Mutating a minibinder against aspartate 1-decarboxylase

A binder for this site on aspartate 1-decarboxylase faced a mixed chemical problem. The surface, formed by strands and the loops beside them, set leucine and isoleucine side chains among lysines, an arginine, a histidine and acidic residues. Covering nonpolar groups is generally favorable, but burying a charge without a partner is costly, so a helical binder of 94 residues had to accommodate both kinds of group. The structures and outcomes described here were all predicted by computation, and none was checked by experiment.

Target sequence: MRIMLKSKIHRATVTEANVNYIGSITVDKVLMEKADILPGEKVMVVDNTNGNRLETYVLEGEENSGVICMNGGSAHLVNSGDLITLLAFEVTDEIKEPKKIIVDENNKFLKYL

Starting binder sequence: MFQQMKALAKERIEAAKEFDLKALDKLFEDLMDNYSYKSLSSDEAKELADLMYEAAEVLKEALAADDSGNEAAREDAKASIPVLESMGRQILSQ

Predicted structure:
């Protein structure tokens, strides 16, 4: 069994960072559906702006809101306005094409890669 | 770093002229995954953003001239134009 890339959301813009919540990332439901990410799923967050990396889990945000909110300890590593990439992985022996998406500056889905 | 980003951007223009949408996708990933825009000077950011806007205009022209009947390629081109334009705006905002 190998850990393989399953999902990728490229260059999303962080809309909010709240240090006073339990560590997680809230993501617009539409983006979760497009990228095949479920509530509670583990993701790696890469901050393209400052180079920081962290792992957390996903909470479902309002559909079509464009929300990308860093909660809790993650908000110390990633600032509002930063560009981030979200990665989700799966344990598999199959070579499958991951679902990779690009969004605009308002976190609206643009296309699959 | 800036010269590598610039070379990739110029490849975008050539790929858009050729209607090579797979090459555009690869170049999007390369820029998004491997480079930070924050280290660019104001002049460097403007130059790179202008190349993204130029690529978008070239792709619009190629799409308008396309008579191949390849609807999947046409839809991908339509989706790629706003990606290029958004990249230009994001470069300038960082």
């Amino acid at each position: 069994m190998r850990i393989m890339l399953k999902s990728k959301i490229h260059r999303a813009t962080v809309t909010e960072a709240n240090v006073n919540y339990i560590g997680s990332i809230t993501v617009d439901k539409v983006l979760m559906e497009k990228a095949d990410i479920l509530p509670g799923e583990k993701v790696m967050v890469v901050d393209n702006t400052n180079g920081n990396r962290l792992e957390t889990y996903v909470l479902e945000g309002e559909e079509n809101s464009g929300v990308i909110c860093m909660n809790g300890g993650s908000a110390h590593l990633v600032n509002s306005g930063d560009l981030i990439t979200l990665l989700a992985f799966e344990v598999t022996d199959e070579i499958k094409e991951p679902k990779k998406i690009i969004v605009d500056e308002n976190n609206k889905f643009l296309k699959y890669l | 770093m800036f010269q590598q980003m610039k070379a990739l951007a110029k490849e975008r223009i050539e790929a858009a002229k050729e209607f090579d949408l797979k090459a555009l996708d690869k170049l999007f990933e390369d820029l998004m995954d491997n480079y930070s825009y924050k280290s660019l000077s104001s002049d460097e950011a403007k130059e790179l953003a202008d190349l993204m806007y130029e690529a978008a205009e070239v792709l619009k022209e190629a799409l308008a001239a396309d008579d191949s009947g390849n609807e999947a390629a046409r839809e991908d081109a339509k989706a790629s134009i706003p990606v290029l334009e958004s990249m230009g705006r994001q470069i300038l905002s960082q």

The starting binder met the target mainly through two helices. From helix 2, Asp25, Glu29 and Asp33 formed salt bridges with target Lys111, Lys100 and Lys8, respectively, while Phe28 and Met32 lay against target Ile102. From helix 4, Asp76 and Ser80 engaged target Lys111, Val83 rested on the target's Ile102, Leu110 and Lys111, and Ser86 and Arg89 bonded to target Glu105. Each new design added mutations to the best design so far and was compared with it.

The design p.Phe28Leu/p.Glu29His was predicted to bind far worse than the start. In helix 2, the smaller leucine no longer reached target Ile102. The histidine stayed against target His10 and hydrogen-bonded to target Lys8, but gave up the glutamate's salt bridge with target Lys100. Either lost packing or lost charge could have been responsible.

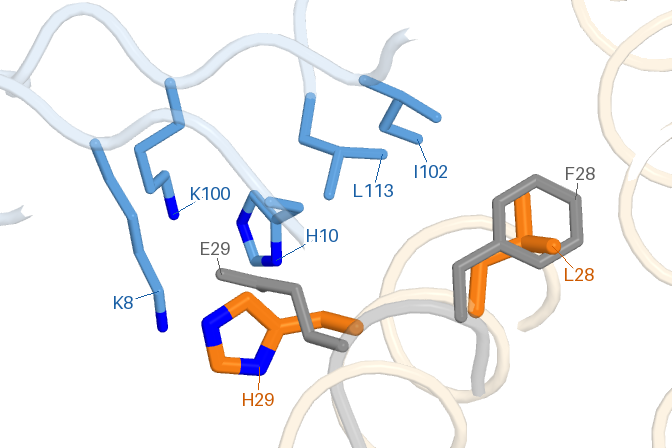
The p.Phe28Leu/p.Glu29His mutations near target Lys8, His10, Lys100, Ile102 and Leu113, with old side chains in gray, new ones in orange and target residues in blue. Each close-up shows one of several predicted models, with close polar atoms joined by dashes; a bond that most other predictions lack is treated as absent in the text.

With p.Asp33Ser/p.Ser80Glu, predicted binding was much weaker. Binder Asp33 had paired with target Lys8, and binder Ser80 had hydrogen-bonded to target Lys111. The variant could not be placed on the target with confidence, so its contacts offered no explanation.

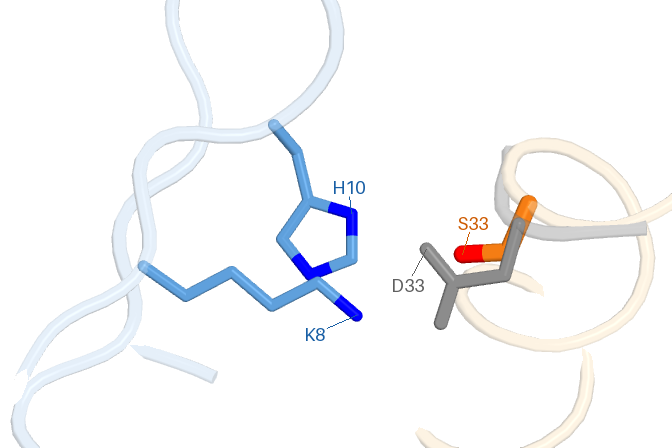
The p.Asp33Ser mutation beside target Lys8 and His10.

The pair p.Met32Ile/p.Pro82Glu was expected to enhance affinity, and both mutations were carried forward. The isoleucine lost the methionine's packing on target His10, Arg11 and Ile102, while the glutamate in helix 4 lay against target Leu110 as the proline had. Elsewhere, binder Phe28 reached target Leu113 and binder Glu29 paired with target Lys8. Removing a proline may have steadied the helix, but neither mutation was tested alone.

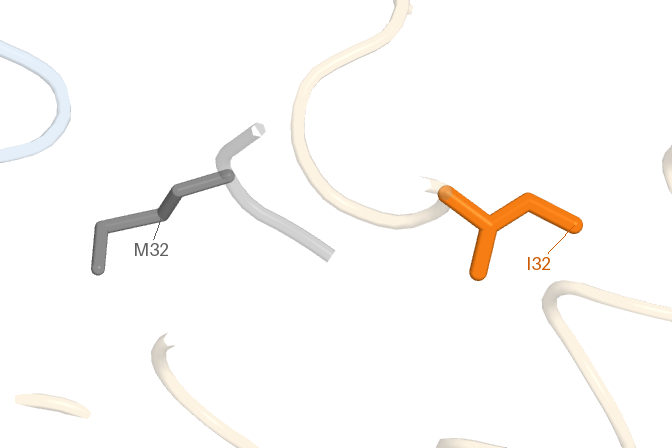
The p.Met32Ile mutation, with the old binder laid onto the new pose and no target residue near enough to draw.

Introducing p.Asp76Gln/p.Glu82Leu was predicted to be harmful. The glutamine reduced a salt bridge with target Lys111 to a hydrogen bond, and the leucine simply kept the existing contact with target Leu110. Binder Gln90 also lost a hydrogen bond to target Arg11. Removing acidic groups may have been a poor match for this lysine-rich surface.

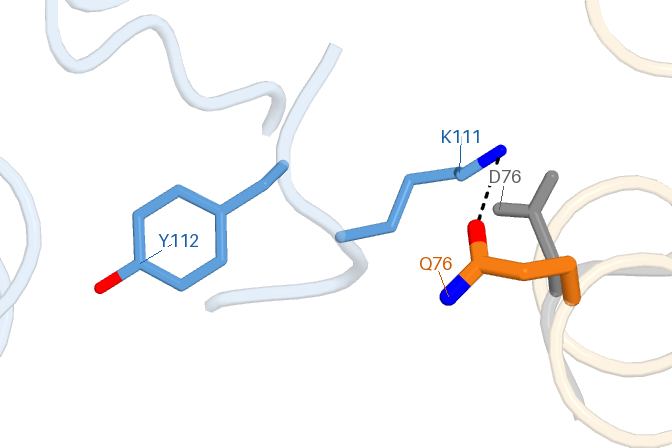
The p.Asp76Gln mutation beside target Lys111 and Tyr112.

The design p.Asn34Tyr/p.Asp76Glu was predicted to bind worse. Binder Asn34, in helix 2, had hydrogen-bonded to target Arg11, whereas the tyrosine found no lasting partner. The longer acid at position 76 kept the salt bridge with target Lys111, although binder Ser80 lost its hydrogen bond to that lysine. Conserving the charge had not conserved the surrounding contacts.

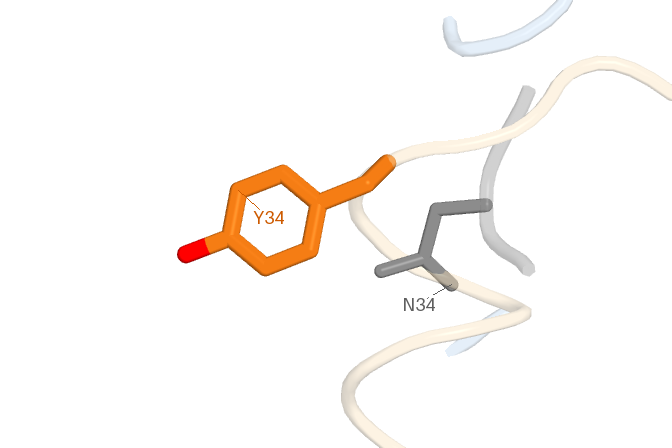
The p.Asn34Tyr mutation, with the old binder laid onto the new pose and no target residue within drawing range.

A large drop in affinity was expected from p.Asp33Ala/p.Ser86Ala. In the best design so far, Asp33 had no persistent target contact, and neither did its replacement. Ser86, however, had hydrogen-bonded to both the side chain and the backbone of target Glu105. Alanine still touched target Asp104 but had no hydroxyl to make those bonds, which made position 86 the likelier cause.

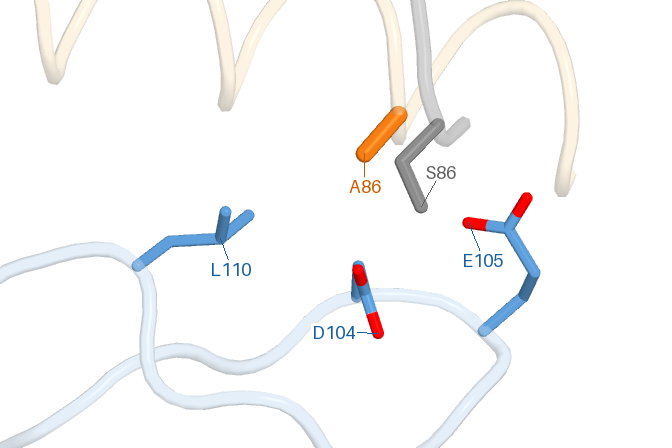
The p.Ser86Ala mutation among target Asp104, Glu105 and Leu110.

Predicted binding was far weaker for p.Phe28Val/p.Tyr37His. Binder Phe28 had packed against target Leu113 and made a backbone hydrogen bond to target His10, whereas the short valine only grazed target Ile102. The histidine, in a binder loop, lost the tyrosine's already faint contact with target Arg11. Shrinking position 28 had probably left a nonpolar patch poorly covered.

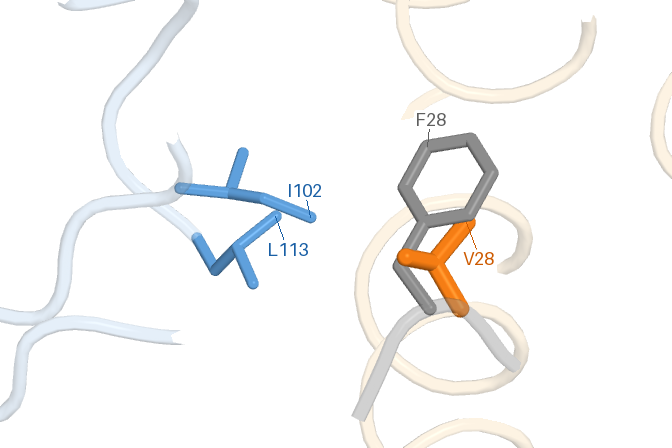
The p.Phe28Val mutation near target Ile102 and Leu113.

The combination p.Phe28Asn/p.Ser86Asn was predicted to be very harmful. The small, polar asparagine at position 28 held no contact with the target. The one at position 86 merely brushed target Val103, Asp104 and Glu105, without reproducing the serine's hydrogen bonds. Both helices thus lost contacts, and their shares of the penalty could not be separated.

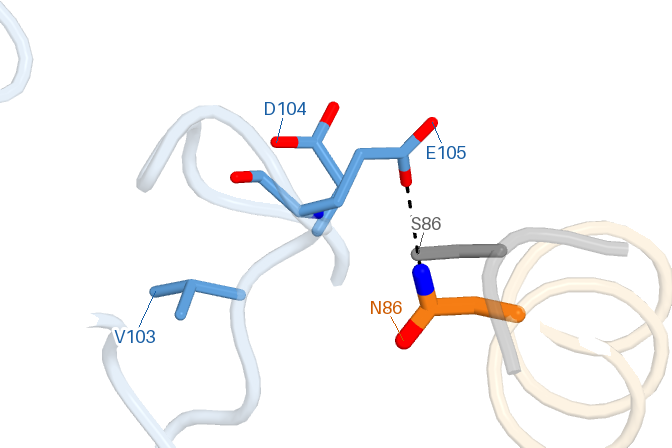
The p.Ser86Asn mutation beside target Val103, Asp104 and Glu105.

The design p.Lys26Tyr/p.Tyr37Trp was inferior by the score. Position 26, in helix 2, had no stable target contact before or after mutation. The tryptophan lay more fully against target Arg11 than the tyrosine had, an arrangement that usually suits an aromatic ring. The contacts therefore did not explain the result.

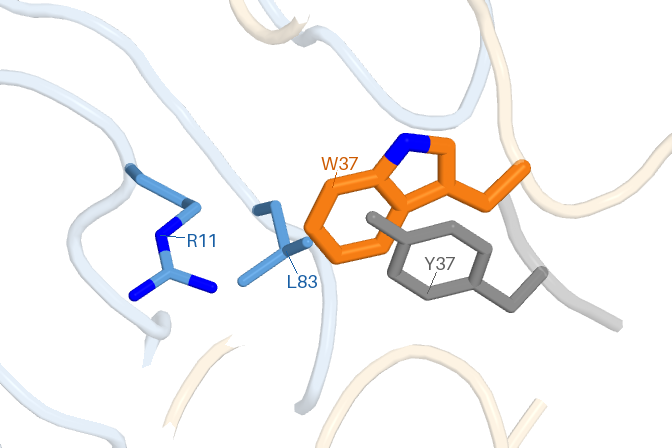
The p.Tyr37Trp mutation near target Arg11 and Leu83.

For p.Asp25Met/p.Arg89Asn, much weaker binding was predicted. Binder Asp25 had formed a salt bridge with target Lys111, and binder Arg89 one with target Glu105. Neither neutral replacement could supply such a pairing, and no reliable binding arrangement emerged. These charges may have helped to fix the binder's orientation.

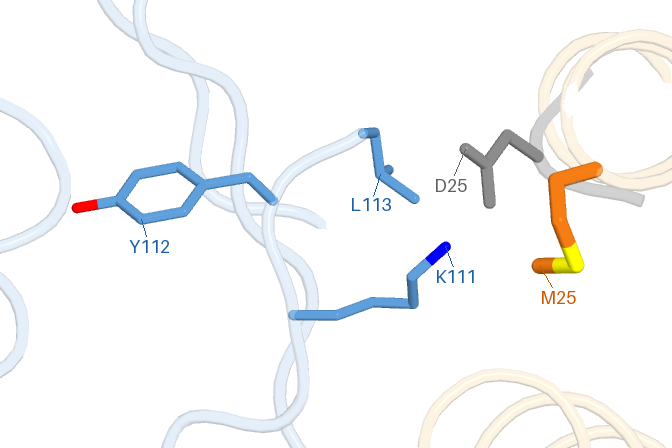
The p.Asp25Met mutation beside target Lys111, Tyr112 and Leu113.

The pair p.Asn34Tyr/p.Ala79Glu was predicted to be harmless, though without benefit, and was not kept. The tyrosine traded the asparagine's hydrogen bond to target Arg11 for a glancing contact with target Asn48. The glutamate in helix 4 rested on target Lys111, as the alanine had, without forming a salt bridge. Because the tyrosine was tolerated here, p.Asp76Glu became the likelier source of the earlier loss. Binder Ser80 lost its bond to target Lys111 here too, so that alone could not explain the difference.

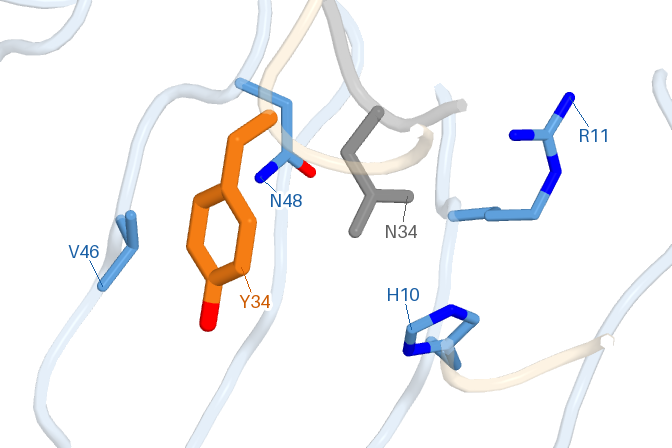
The p.Asn34Tyr mutation near target His10, Arg11, Val46 and Asn48.

The mutations p.Asp76Gly/p.Arg89Glu were expected to reduce affinity greatly. Glycine removed the acid that had paired with target Lys111, and it tends to loosen a helix. Glutamate reversed the charge that had paired with target Glu105, inviting repulsion. These explanations remained inferences, since the model gave no trustworthy placement for the variant.

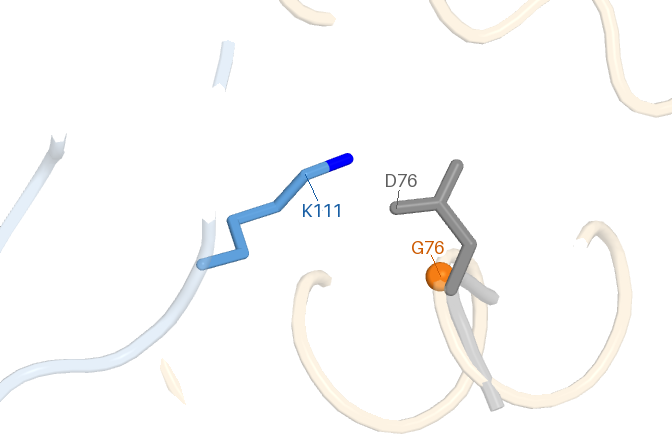
The p.Asp76Gly mutation beside target Lys111, with the variant laid onto the earlier design's pose.

The design p.Ser86His/p.Met87Val was predicted to bind far worse. The histidine hydrogen-bonded to target Glu105 and the backbone of target Val103, and it also reached target Leu110. The valine lost the methionine's packing on target Arg11. A bulky ring may have fitted poorly, or the branched valine may have disturbed helix 4, but the ample contacts did not settle the matter.

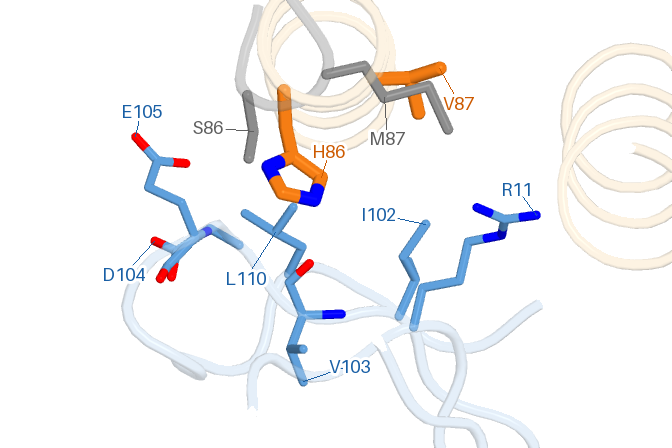
The p.Ser86His/p.Met87Val mutations near target Arg11, Val103, Asp104, Glu105 and Leu110.

Predicted binding was weaker with p.Ala79Glu/p.Glu82Lys. The new side chains kept the old contacts, position 79 with target Lys111 and position 82 with target Leu110. Since the same glutamate had been tolerated in another pairing, suspicion fell on the lysine, whose positive charge may have been unwelcome near the target's own lysines.

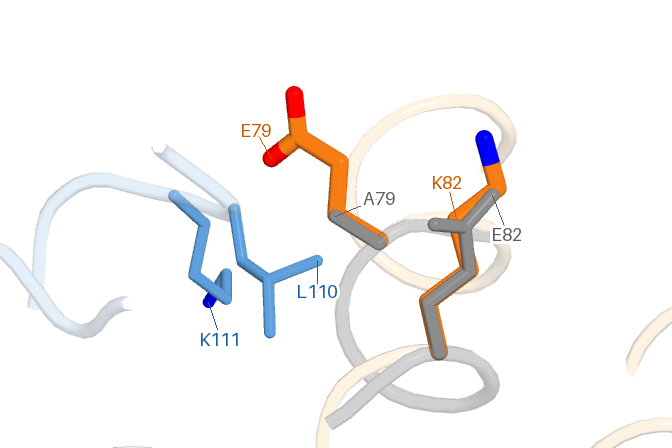
The p.Ala79Glu/p.Glu82Lys mutations beside target Leu110 and Lys111.

The helix 4 pair p.Leu84Phe/p.Met87Ile was predicted to be harmful. Neither leucine nor phenylalanine at position 84 consistently touched the target, and the isoleucine preserved the methionine's packing on target Arg11. The interface showed no clear cause, so the cost may have arisen within the binder itself.

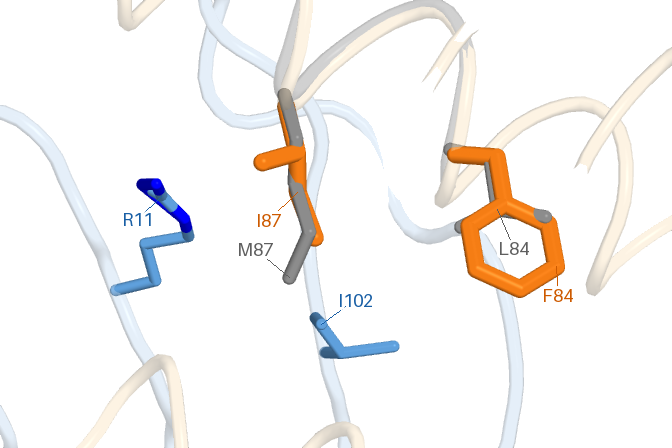
The p.Leu84Phe/p.Met87Ile mutations near target Arg11 and Ile102.

Combining p.Asp76Glu/p.Ala79Glu was expected to reduce affinity. Both glutamates lay against target Lys111, but only the one at position 76 formed a salt bridge, as the aspartate had. Binder Phe28 slipped off target Leu113, and binder Ser80 and Glu29 lost their bonds to target Lys111 and Lys8, respectively. Together with the earlier pairings, this suggested that the shorter aspartate suited position 76 better.

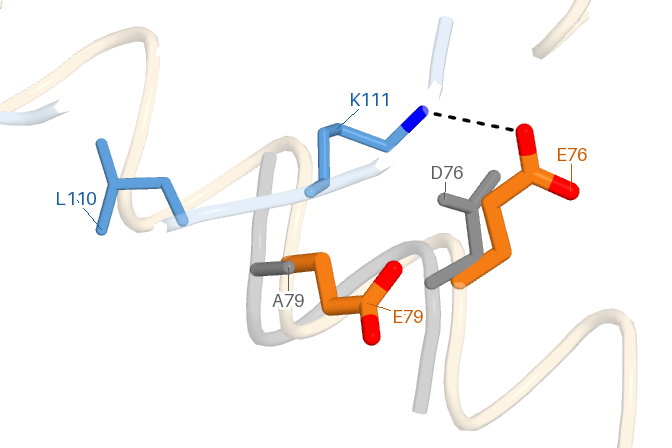
The p.Asp76Glu/p.Ala79Glu mutations beside target Leu110 and Lys111.

The design p.Arg12Phe/p.Ile32Met was predicted to bind better and became the best design so far. The restored methionine packed against target His10, Arg11 and Ile102, where the isoleucine had held no contact, and its backbone hydrogen-bonded to that arginine. Binder Phe28 regained target Ile102, while binder Tyr35 and Ser36 gained hydrogen bonds to target Arg11 and Asn48, respectively. The long, flexible methionine plausibly filled the site better. Position 12, in helix 1, stayed off the interface, but an indirect contribution could not be excluded.

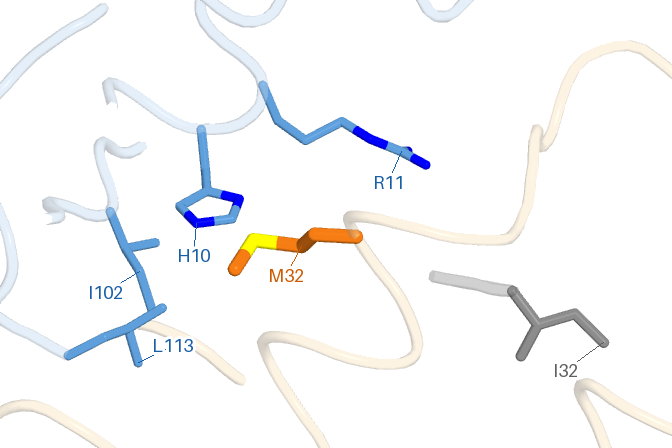
The p.Ile32Met mutation near target His10, Arg11, Ile102 and Leu113, with the old binder laid onto the new pose.

With p.Gln90His/p.Ser93Lys, predicted binding was weaker. Near the end of helix 4, the histidine kept the glutamine's contact with target Glu105 and added one with target Leu83, while position 93 remained clear of the target. Binder Lys38 lost its packing on target Thr49, but the contacts gave little account of the decline.

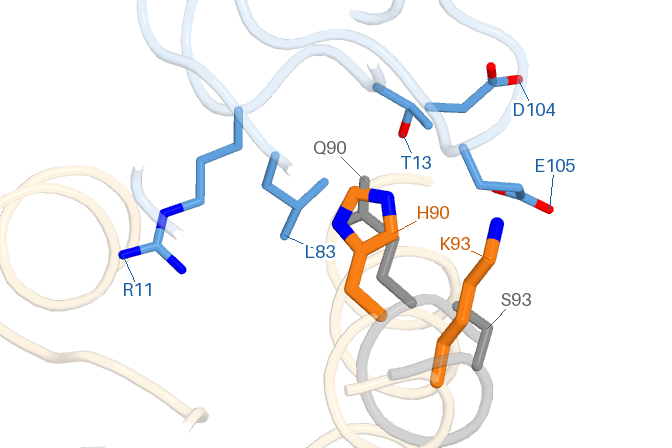
The p.Gln90His/p.Ser93Lys mutations near target Arg11, Thr13, Leu83, Asp104 and Glu105.

The design p.Phe28Tyr/p.Glu29Val was predicted to bind worse. The tyrosine kept the ring's packing on target Ile102 and Leu113 and also reached target His10. The valine abandoned the salt bridge with target Lys100 and only skimmed target His10 and Leu113, and binder Met32 drew away from target Ile102. The missing acid was a plausible cause, although the added hydroxyl might have contributed.

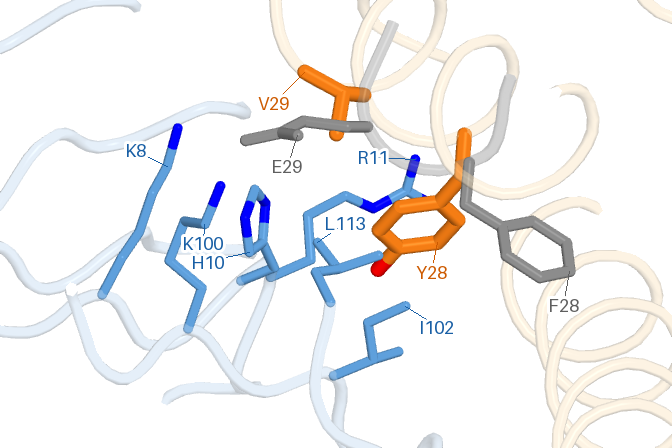
The p.Phe28Tyr/p.Glu29Val mutations near target His10, Lys100, Ile102 and Leu113.

The best design overall was the one produced by p.Arg12Phe/p.Ile32Met. Because methionine had returned to position 32, it differed from the start only by p.Arg12Phe/p.Pro82Glu. It was predicted to bind far better than the start, with a confidently modelled interface.

Final binder sequence: MFQQMKALAKEFIEAAKEFDLKALDKLFEDLMDNYSYKSLSSDEAKELADLMYEAAEVLKEALAADDSGNEAAREDAKASIEVLESMGRQILSQ

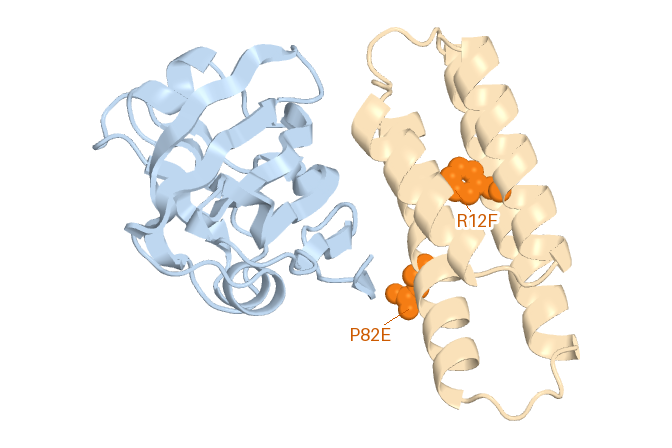
The final complex, with the target in pale blue, the binder in pale orange and side chains that differ from the start as orange spheres.

The predictions favored a nonpolar center ringed by matched charges, although paired mutations left each position's role an inference. At the center, the binder was best served by an aromatic ring at position 28 over target Ile102 and Leu113, and by a flexible methionine at position 32 against target His10, Arg11 and Ile102. Binder Val83, never varied, completed this packing. Around it, the favored arrangement placed binder Asp25 and Asp76 at target Lys111, Glu29 at target Lys100 and Asp33 at target Lys8, with the small hydroxyl of Ser86 and the positive charge of Arg89 facing target Glu105. Glutamate at binder position 82 and phenylalanine at position 12 accompanied the predicted gains.

The predictions argued against shrinking binder Phe28, replacing Ser86, lengthening Asp76, and neutralizing or reversing the paired charges. Larger side chains that merely touched more of the target brought no predicted advantage in the combinations tried.